The starting design is a 125-residue nanobody against a ribosomal subunit interface protein from Armatimonas. The structures and effects described here come from a structure prediction model, not from measurement, and real binding may differ.

Target sequence: MNIQVQGRHLVVSDVLRQHAELVLQRLGRQFPAIRHGHITLTLGRQEHQVDIRVWAEGLDLRSEAHGEDLYAALSRAAGKLERRLQKGNDRNYRFGNHHGQHATLRCPDQRPLARLRPET

Starting nanobody: QVQLVESGGGSVQAGGSLRLSCAASGTIDSINAMGWFRQAPGKEREGVAALNLLLGRTYYADSVKGRFTVSLDNAKNTVYLQMNSLKPEDTALYYCAASTSLDGEYLWKGNADYWGQGTQVTVSA

Modelled complex:
């Protein structure tokens, strides 16, 4: 998966960029048909916003989330996409036939047990 | 796919300590959060402590902050709950839980994909 990370009202640090890429890579392991992902990190006054857009064959999905910190907002936005992609694999929750909804994704279950990492 | 096995429960006097263990096995590569919940008789199940493995972030209920510590042993695939300065109100059935969601807050909100069978903790006055 090709991943682009863009900041609005902030310069995206290497640590934040690597974390954002890791999150989308884990999503791509569950849904290998995803080819491209774009993350926009927006710094706000009281809350921050993360926008994620992913493209797969016949699929174009977006999510948005807010949070008091960008890491929490990113996790929420990724979780929304994860749920929509899981529903797209379920016949009871498929979107309409208007805009590419027929990819049958196999969810990869294999990854290392996550490591403890400090915030920031 | 994932099995969670709790151990370390028991009876202790107030002010005492216990250490709970939760060993994870199976397709554990899919786990993004692990944590502990408890349910006392006549009460709703509540979150006690959680570990977001993706962010490396820990969460605690206000009632246990400063007394309980959640930790992970990667080599053993085991999550621990160190419980110090135990009080009678800590008496409950304690459950290990795990989530595969990329939203690490899902577990803390009570959304788990896997549950252990529970281990009893009893704290006498």
């Amino acid at each position: 998966m090709n991943i682009q990370v863009q900041g609005r009202h902030l310069v995206v640090s290497d640590v934040l960029r690597q974390h954002a890429e890791l999150v989308l890579q884990r999503l791509g392991r569950q849904f290998p048909a995803i080819r491209h992902g774009h993350i926009t990190l927006t710094l706000g006054r009281q809350e921050h916003q993360v926008d994620i857009r992913v493209w797969a064959e016949g699929l174009d999905l977006r999510s948005e989330a807010h949070g008091e910190d960008l890491y929490a907002a990113l996790s929420r936005a990724a979780g929304k996409l994860e749920r929509r992609l899981q529903k797209g694999n379920d016949r009871n929750y498929r979107f309409g036939n208007h805009h590419g909804q027929h990819a049958t994704l196999r969810c990869p279950d294999q990854r290392p047990l996550a490591r403890l990492r400090p915030e920031t | 796919q994932v099995q969670l096995v709790e151990s370390g429960g028991g009876s202790v006097q107030a002010g005492g300590s216990l250490r709970l263990s939760c060993a994870a096995s199976g397709t554990i590569d899919s786990i993004n959060a692990m944590g502990w919940f408890r349910q006392a008789p006549g009460k709703e199940r509540e979150g006690v402590a959680a570990l977001n493995l993706l962010l490396g972030r820990t969460y605690y209920a206000d009632s246990v902050k400063g007394r309980f510590t959640v930790s992970l042993d990667n080599a053993k695939n085991t999550v621990y709950l160190q419980m110090n300065s135990l009080k009678p109100e800590d008496t409950a059935l304690y459950y290990c839980a795990a989530s595969t969601s990329l939203d690490g807050e899902y577990l803390w909100k009570g959304n788990a994909d896997y549950w252990g069978q529970g281990t009893q903790v009893t704290v006498s006055a």

Numbering is sequential along each chain and follows no antibody scheme. The nanobody sits on a helical face of the target. In CDR3, L102 packs against target R26, L27, A78 and E82, while its backbone hydrogen-bonds to S75 and E82. Around it, binder S101 hydrogen-bonds to E82, G104 to S75 through its backbone, and Y106 to R83. Binder D103 rests on target R76, and E105 forms a salt bridge with the same arginine.

In CDR2, L54 lies against target R26, L55 against H19 and Y71, and R57 pairs with D69. CDR1 adds a hydrogen bond from N32 to target R26. Each candidate is built on and compared with the parent sequence, the best design up to that point.

## Candidate 1: L102G

The predicted grip of the L102G variant on the target loosens sharply, and no reliable pose emerges. Glycine removes the side chain that lies among target R26, L27, A78 and E82. It could still make backbone hydrogen bonds, so the likely costs are lost hydrophobic packing and a floppier CDR3.

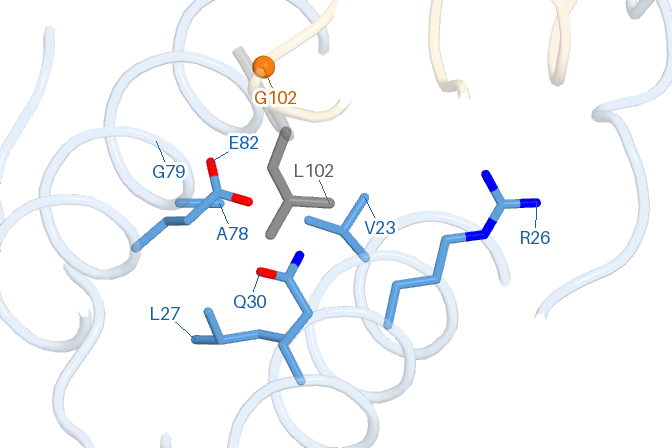
L102G laid on the parent pose near target R26, L27, A78 and E82, with the old side chain gray, the new one orange and target residues blue. Each close-up shows one of several predicted models, with close polar atoms joined by dashes; some don't hold up in repeat predictions, and the text doesn't count them.

## Candidate 2: D29L, I31T, L54I

With D29L, I31T and L54I together, predicted affinity is severely compromised, and the model cannot place the binder with confidence. Neither CDR1 residue has a steady target contact in the parent sequence, whereas L54 packs on target R26. Isoleucine branches closer to the backbone and may fit there less well, but any of the three mutations could be responsible.

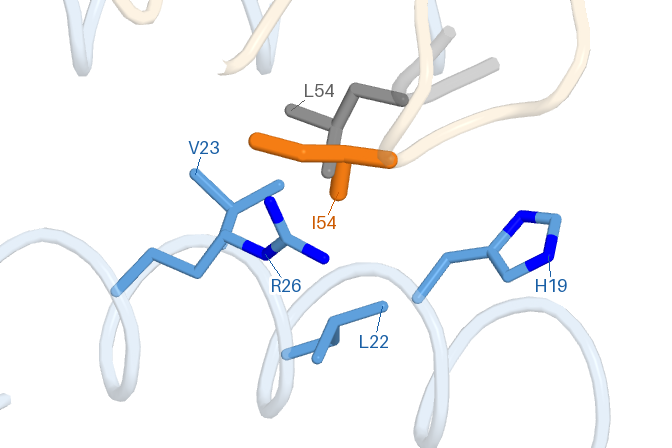
L54I beside target H19, L22, V23 and R26.

## Candidate 3: S30N

As for S30N, predicted binding is essentially unaffected. The pose shifts, but neither serine nor asparagine at this CDR1 position holds a steady contact with the target. The swap between small polar residues is not kept.

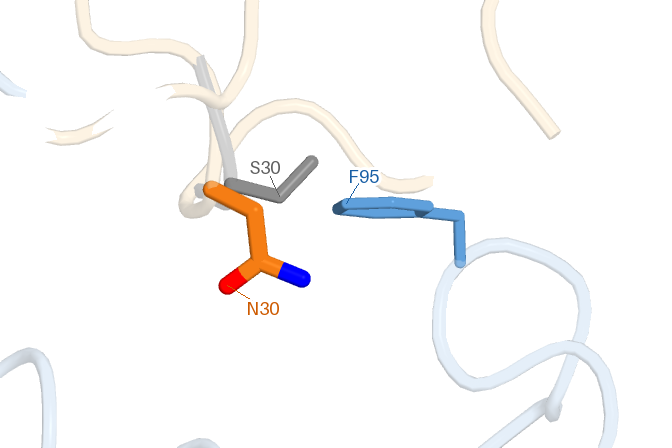
S30N near target F95, with the parent binder laid on the new pose.

## Candidate 4: N32R

The modelled grip of the N32R variant loosens greatly, leaving no dependable pose. Binder N32 hydrogen-bonds to target R26, a partner well suited to a neutral amide. Arginine is longer, cannot accept that bond through its side chain and brings a like charge, which plausibly explains the loss.

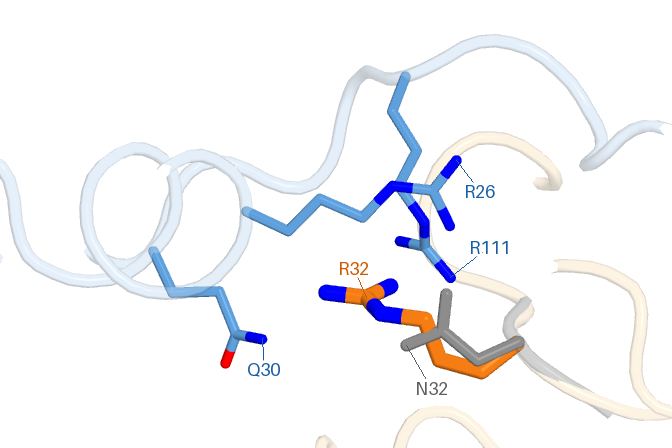
N32R laid on the parent pose near target R26, Q30 and R111.

## Candidate 5: D29H, S30N, L54I

Expected affinity for D29H, S30N and L54I combined is badly compromised, and the binder's placement becomes uncertain. S30N is tolerated alone, which points toward the other two mutations. Of those, only L54I alters a steady contact, with target R26. However, candidate 2 also changes both positions 29 and 54, so their effects cannot be separated.

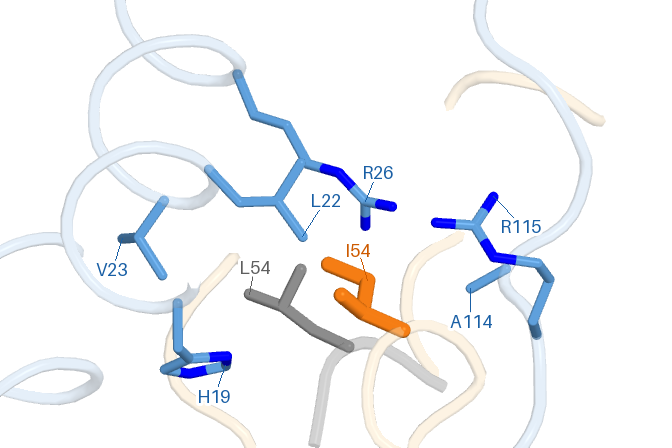
L54I laid on the parent pose beside target H19, L22, V23 and R26.

## Candidate 6: L102K

With L102K, predicted binding suffers heavily, and the model finds no convincing pose. Lysine might seem a partner for target E82, but it replaces a branched hydrocarbon with a charged chain next to target L27 and R26. Burying that charge probably costs more than any pairing returns.

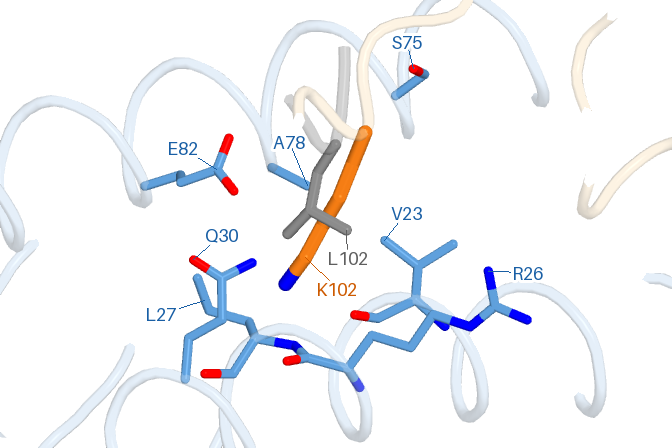
L102K laid on the parent pose among target R26, L27, A78 and E82.

## Candidate 7: R57F, Y106R, K109R

The predicted grip of the R57F, Y106R and K109R variant tightens. In CDR2, position 57 gives up its salt bridge with target D69, and the new phenyl ring packs on target Y71 and L113. The pose shifts, and binder L55 gains contact with target V23.

In CDR3, Y106R trades a hydrogen bond and packing with target R83 for a like charge close to it, which looks unfavorable. Position 109 has no steady contact before or after. Broader hydrophobic packing by CDR2 is a plausible source of the gain, though no mutation is tested alone. All three enter the parent sequence.

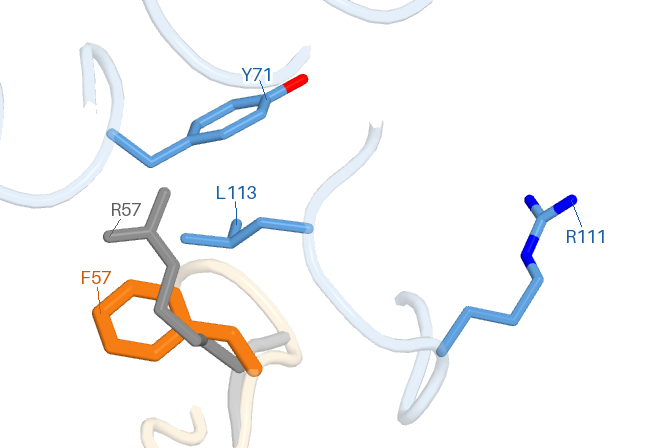
R57F near target Y71, R111 and L113, with the parent binder laid on the new pose.

## Candidate 8: L102A

Computed affinity for L102A falls steeply, with no trustworthy pose. Alanine restrains the backbone more than glycine and carries no charge, yet its methyl group cannot span target R26, L27, A78 and E82. The site appears to need leucine's bulk as well as its nonpolar character.

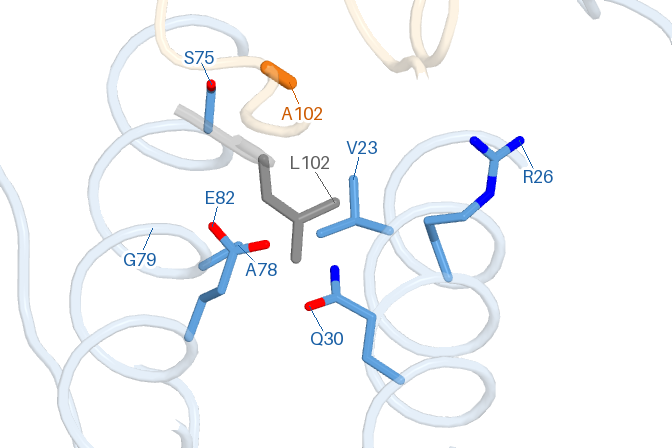
L102A laid on the parent pose near target R26, A78, G79 and E82.

## Candidate 9: N32S, L53R, L102R

When N32S, L53R and L102R are combined, predicted binding suffers severely and the pose is unresolved. Serine shortens the binder's hydrogen-bonding partner for target R26. L53R adds charge where leucine only grazes target residues 105 to 108, in the C-terminal stretch. L102R puts a charge into the leucine's packing site and, given the lysine result, is a strong suspect, although it is not isolated.

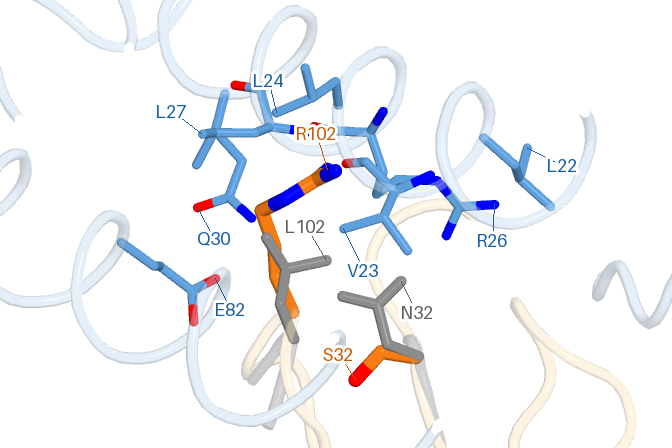
L102R and N32S laid on the parent pose near target R26, L27, Q30 and E82.

## Candidate 10: G56A

The modelled grip of the G56A variant neither tightens nor loosens appreciably. This CDR2 glycine brushes target C107 and R111, and alanine extends that faint contact to P108 and P112. Such glancing contacts seem to add little, and the parent sequence keeps glycine.

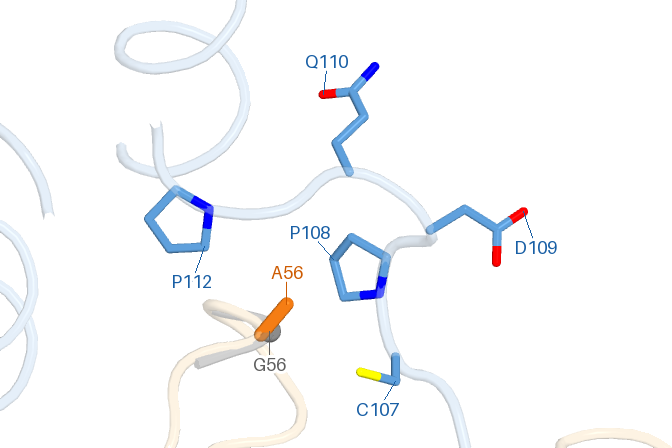
G56A beside target C107, P108 and P112.

## Candidate 11: E105D

Predicted affinity for E105D is improved. Both acids pack on target R76 and form a salt bridge with it, while binder D103 loses its packing on that arginine. The contacts alone do not explain the gain, though the shorter aspartate may have less flexibility to give up on pairing. E105D joins the parent sequence.

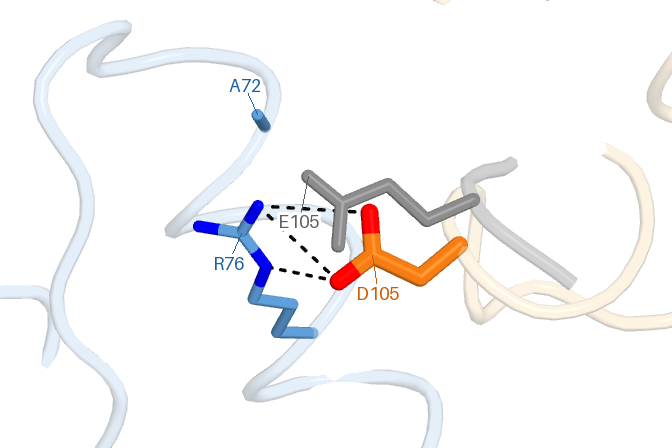
E105D beside target A72 and R76.

## Candidate 12: I28F, G56T, L102R

In the case of I28F, G56T and L102R, expected binding suffers greatly, and the model settles on no pose. Binder I28 in CDR1 packs on target A103, T104 and L105, where a phenyl ring may be too large. Threonine adds a branched side chain where G56 skims target C107. L102R again places charge at the leucine site, which could suffice, but the other mutations may contribute.

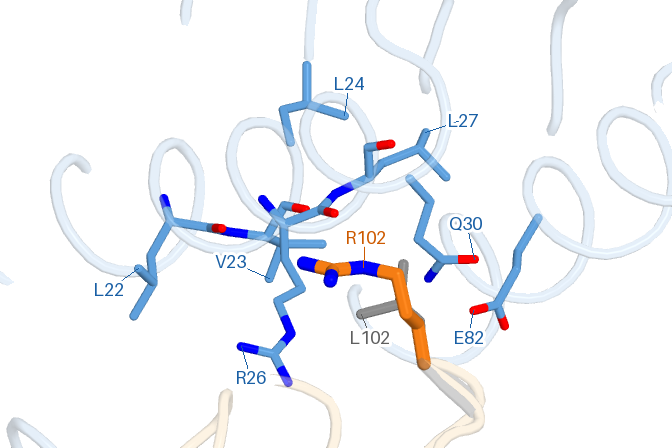
L102R laid on the parent pose near target V23, R26, L27 and E82.

## Candidate 13: D105S

The predicted grip of the D105S variant loosens markedly. Serine cannot form the salt bridge and hardly reaches target R76. The pose shifts, binder I28 loses its packing on target residues 103 to 105, and binder D103 returns to R76 without making up the loss. Since glutamate and aspartate both support the pairing, negative charge appears to be the main requirement at this position.

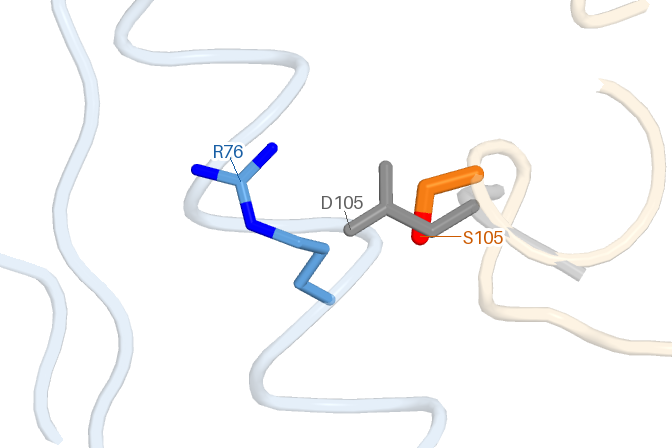
D105S beside target R76, with the parent binder laid on the new pose.

## Candidate 14: L55V

Modelled affinity for L55V is compromised. Binder L55 reaches target H19, V23, Y71, L74 and S75, while the shorter valine keeps only Y71. Binder F57 also leaves Y71 and S75 for D69. A new hydrogen bond from binder N52 to target S75 and renewed packing of D103 on R76 do not compensate, suggesting that this patch needs leucine's reach.

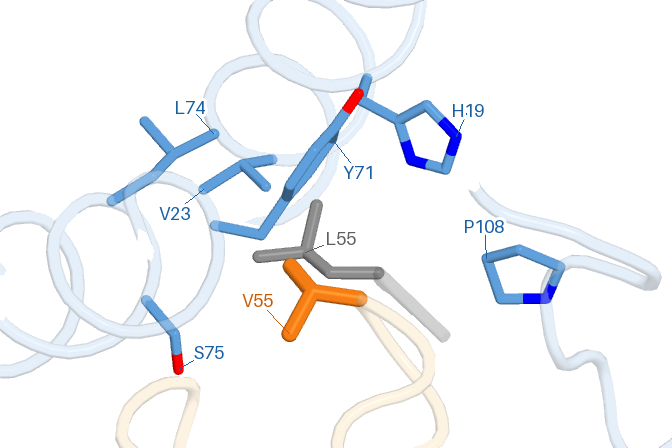
L55V among target H19, V23, Y71, L74 and S75.

## Candidate 15: G104S

With G104S, predicted binding improves. The backbone hydrogen bond to target S75 persists, binder D103 regains its packing on target R76, and binder L55 loses contact with S75. Serine makes no clear new contact of its own, so it may help by steadying CDR3. The mutation is kept.

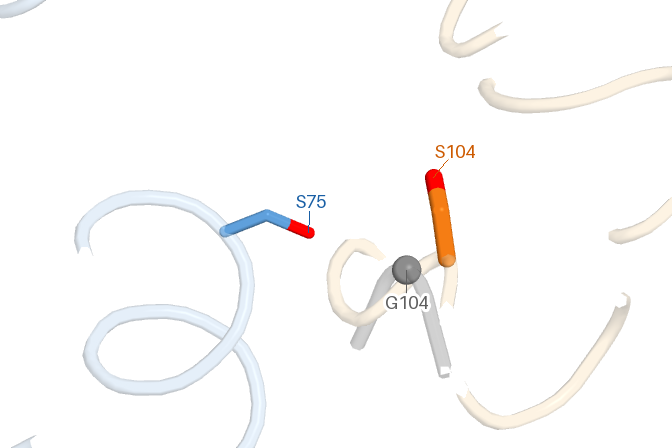
G104S beside target S75, with the parent binder laid on the new pose.

## The resulting design

Candidate 15 is the best design overall, carrying R57F, G104S, E105D, Y106R and K109R. Its predicted binding is far better than that of the starting design, and its interface is modelled with confidence.

Final nanobody: QVQLVESGGGSVQAGGSLRLSCAASGTIDSINAMGWFRQAPGKEREGVAALNLLLGFTYYADSVKGRFTVSLDNAKNTVYLQMNSLKPEDTALYYCAASTSLDSDRLWRGNADYWGQGTQVTVSA

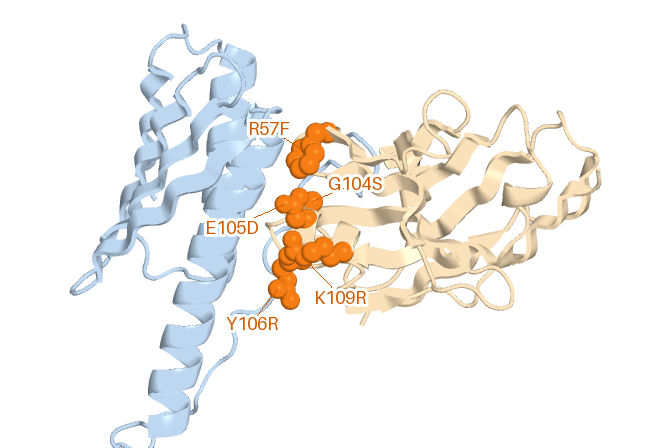
The final complex, with the target pale blue, the binder pale orange and side chains that differ from the start as orange spheres.

## What the target wants

The predictions favor a CDR3 anchored by leucine at 102, packed among target R26, L27, A78 and E82, with backbone hydrogen bonds to S75 and E82. Binder S101 adds a bond to E82, and position 104, preferably serine, another to S75. Position 105 needs an acid facing target R76, with aspartate ahead of glutamate.

In CDR2, they favor leucine at 55 to cover target H19, V23, Y71 and L74. The final F57 lies alongside on Y71, A72 and S75, but its benefit is seen only together with Y106R and K109R, and binder R106 still faces a like charge at target R83. Target R26 is held by binder N32, L54 and the backbone of D29. The evidence for keeping D29 and L54 comes only from combined mutations.

The predictions argue against small or positively charged residues at binder position 102, arginine at 32, shortening 55 and removing the charge at 105. Modest changes at positions 30 and 56, which have little contact with the target, bring no expected gain.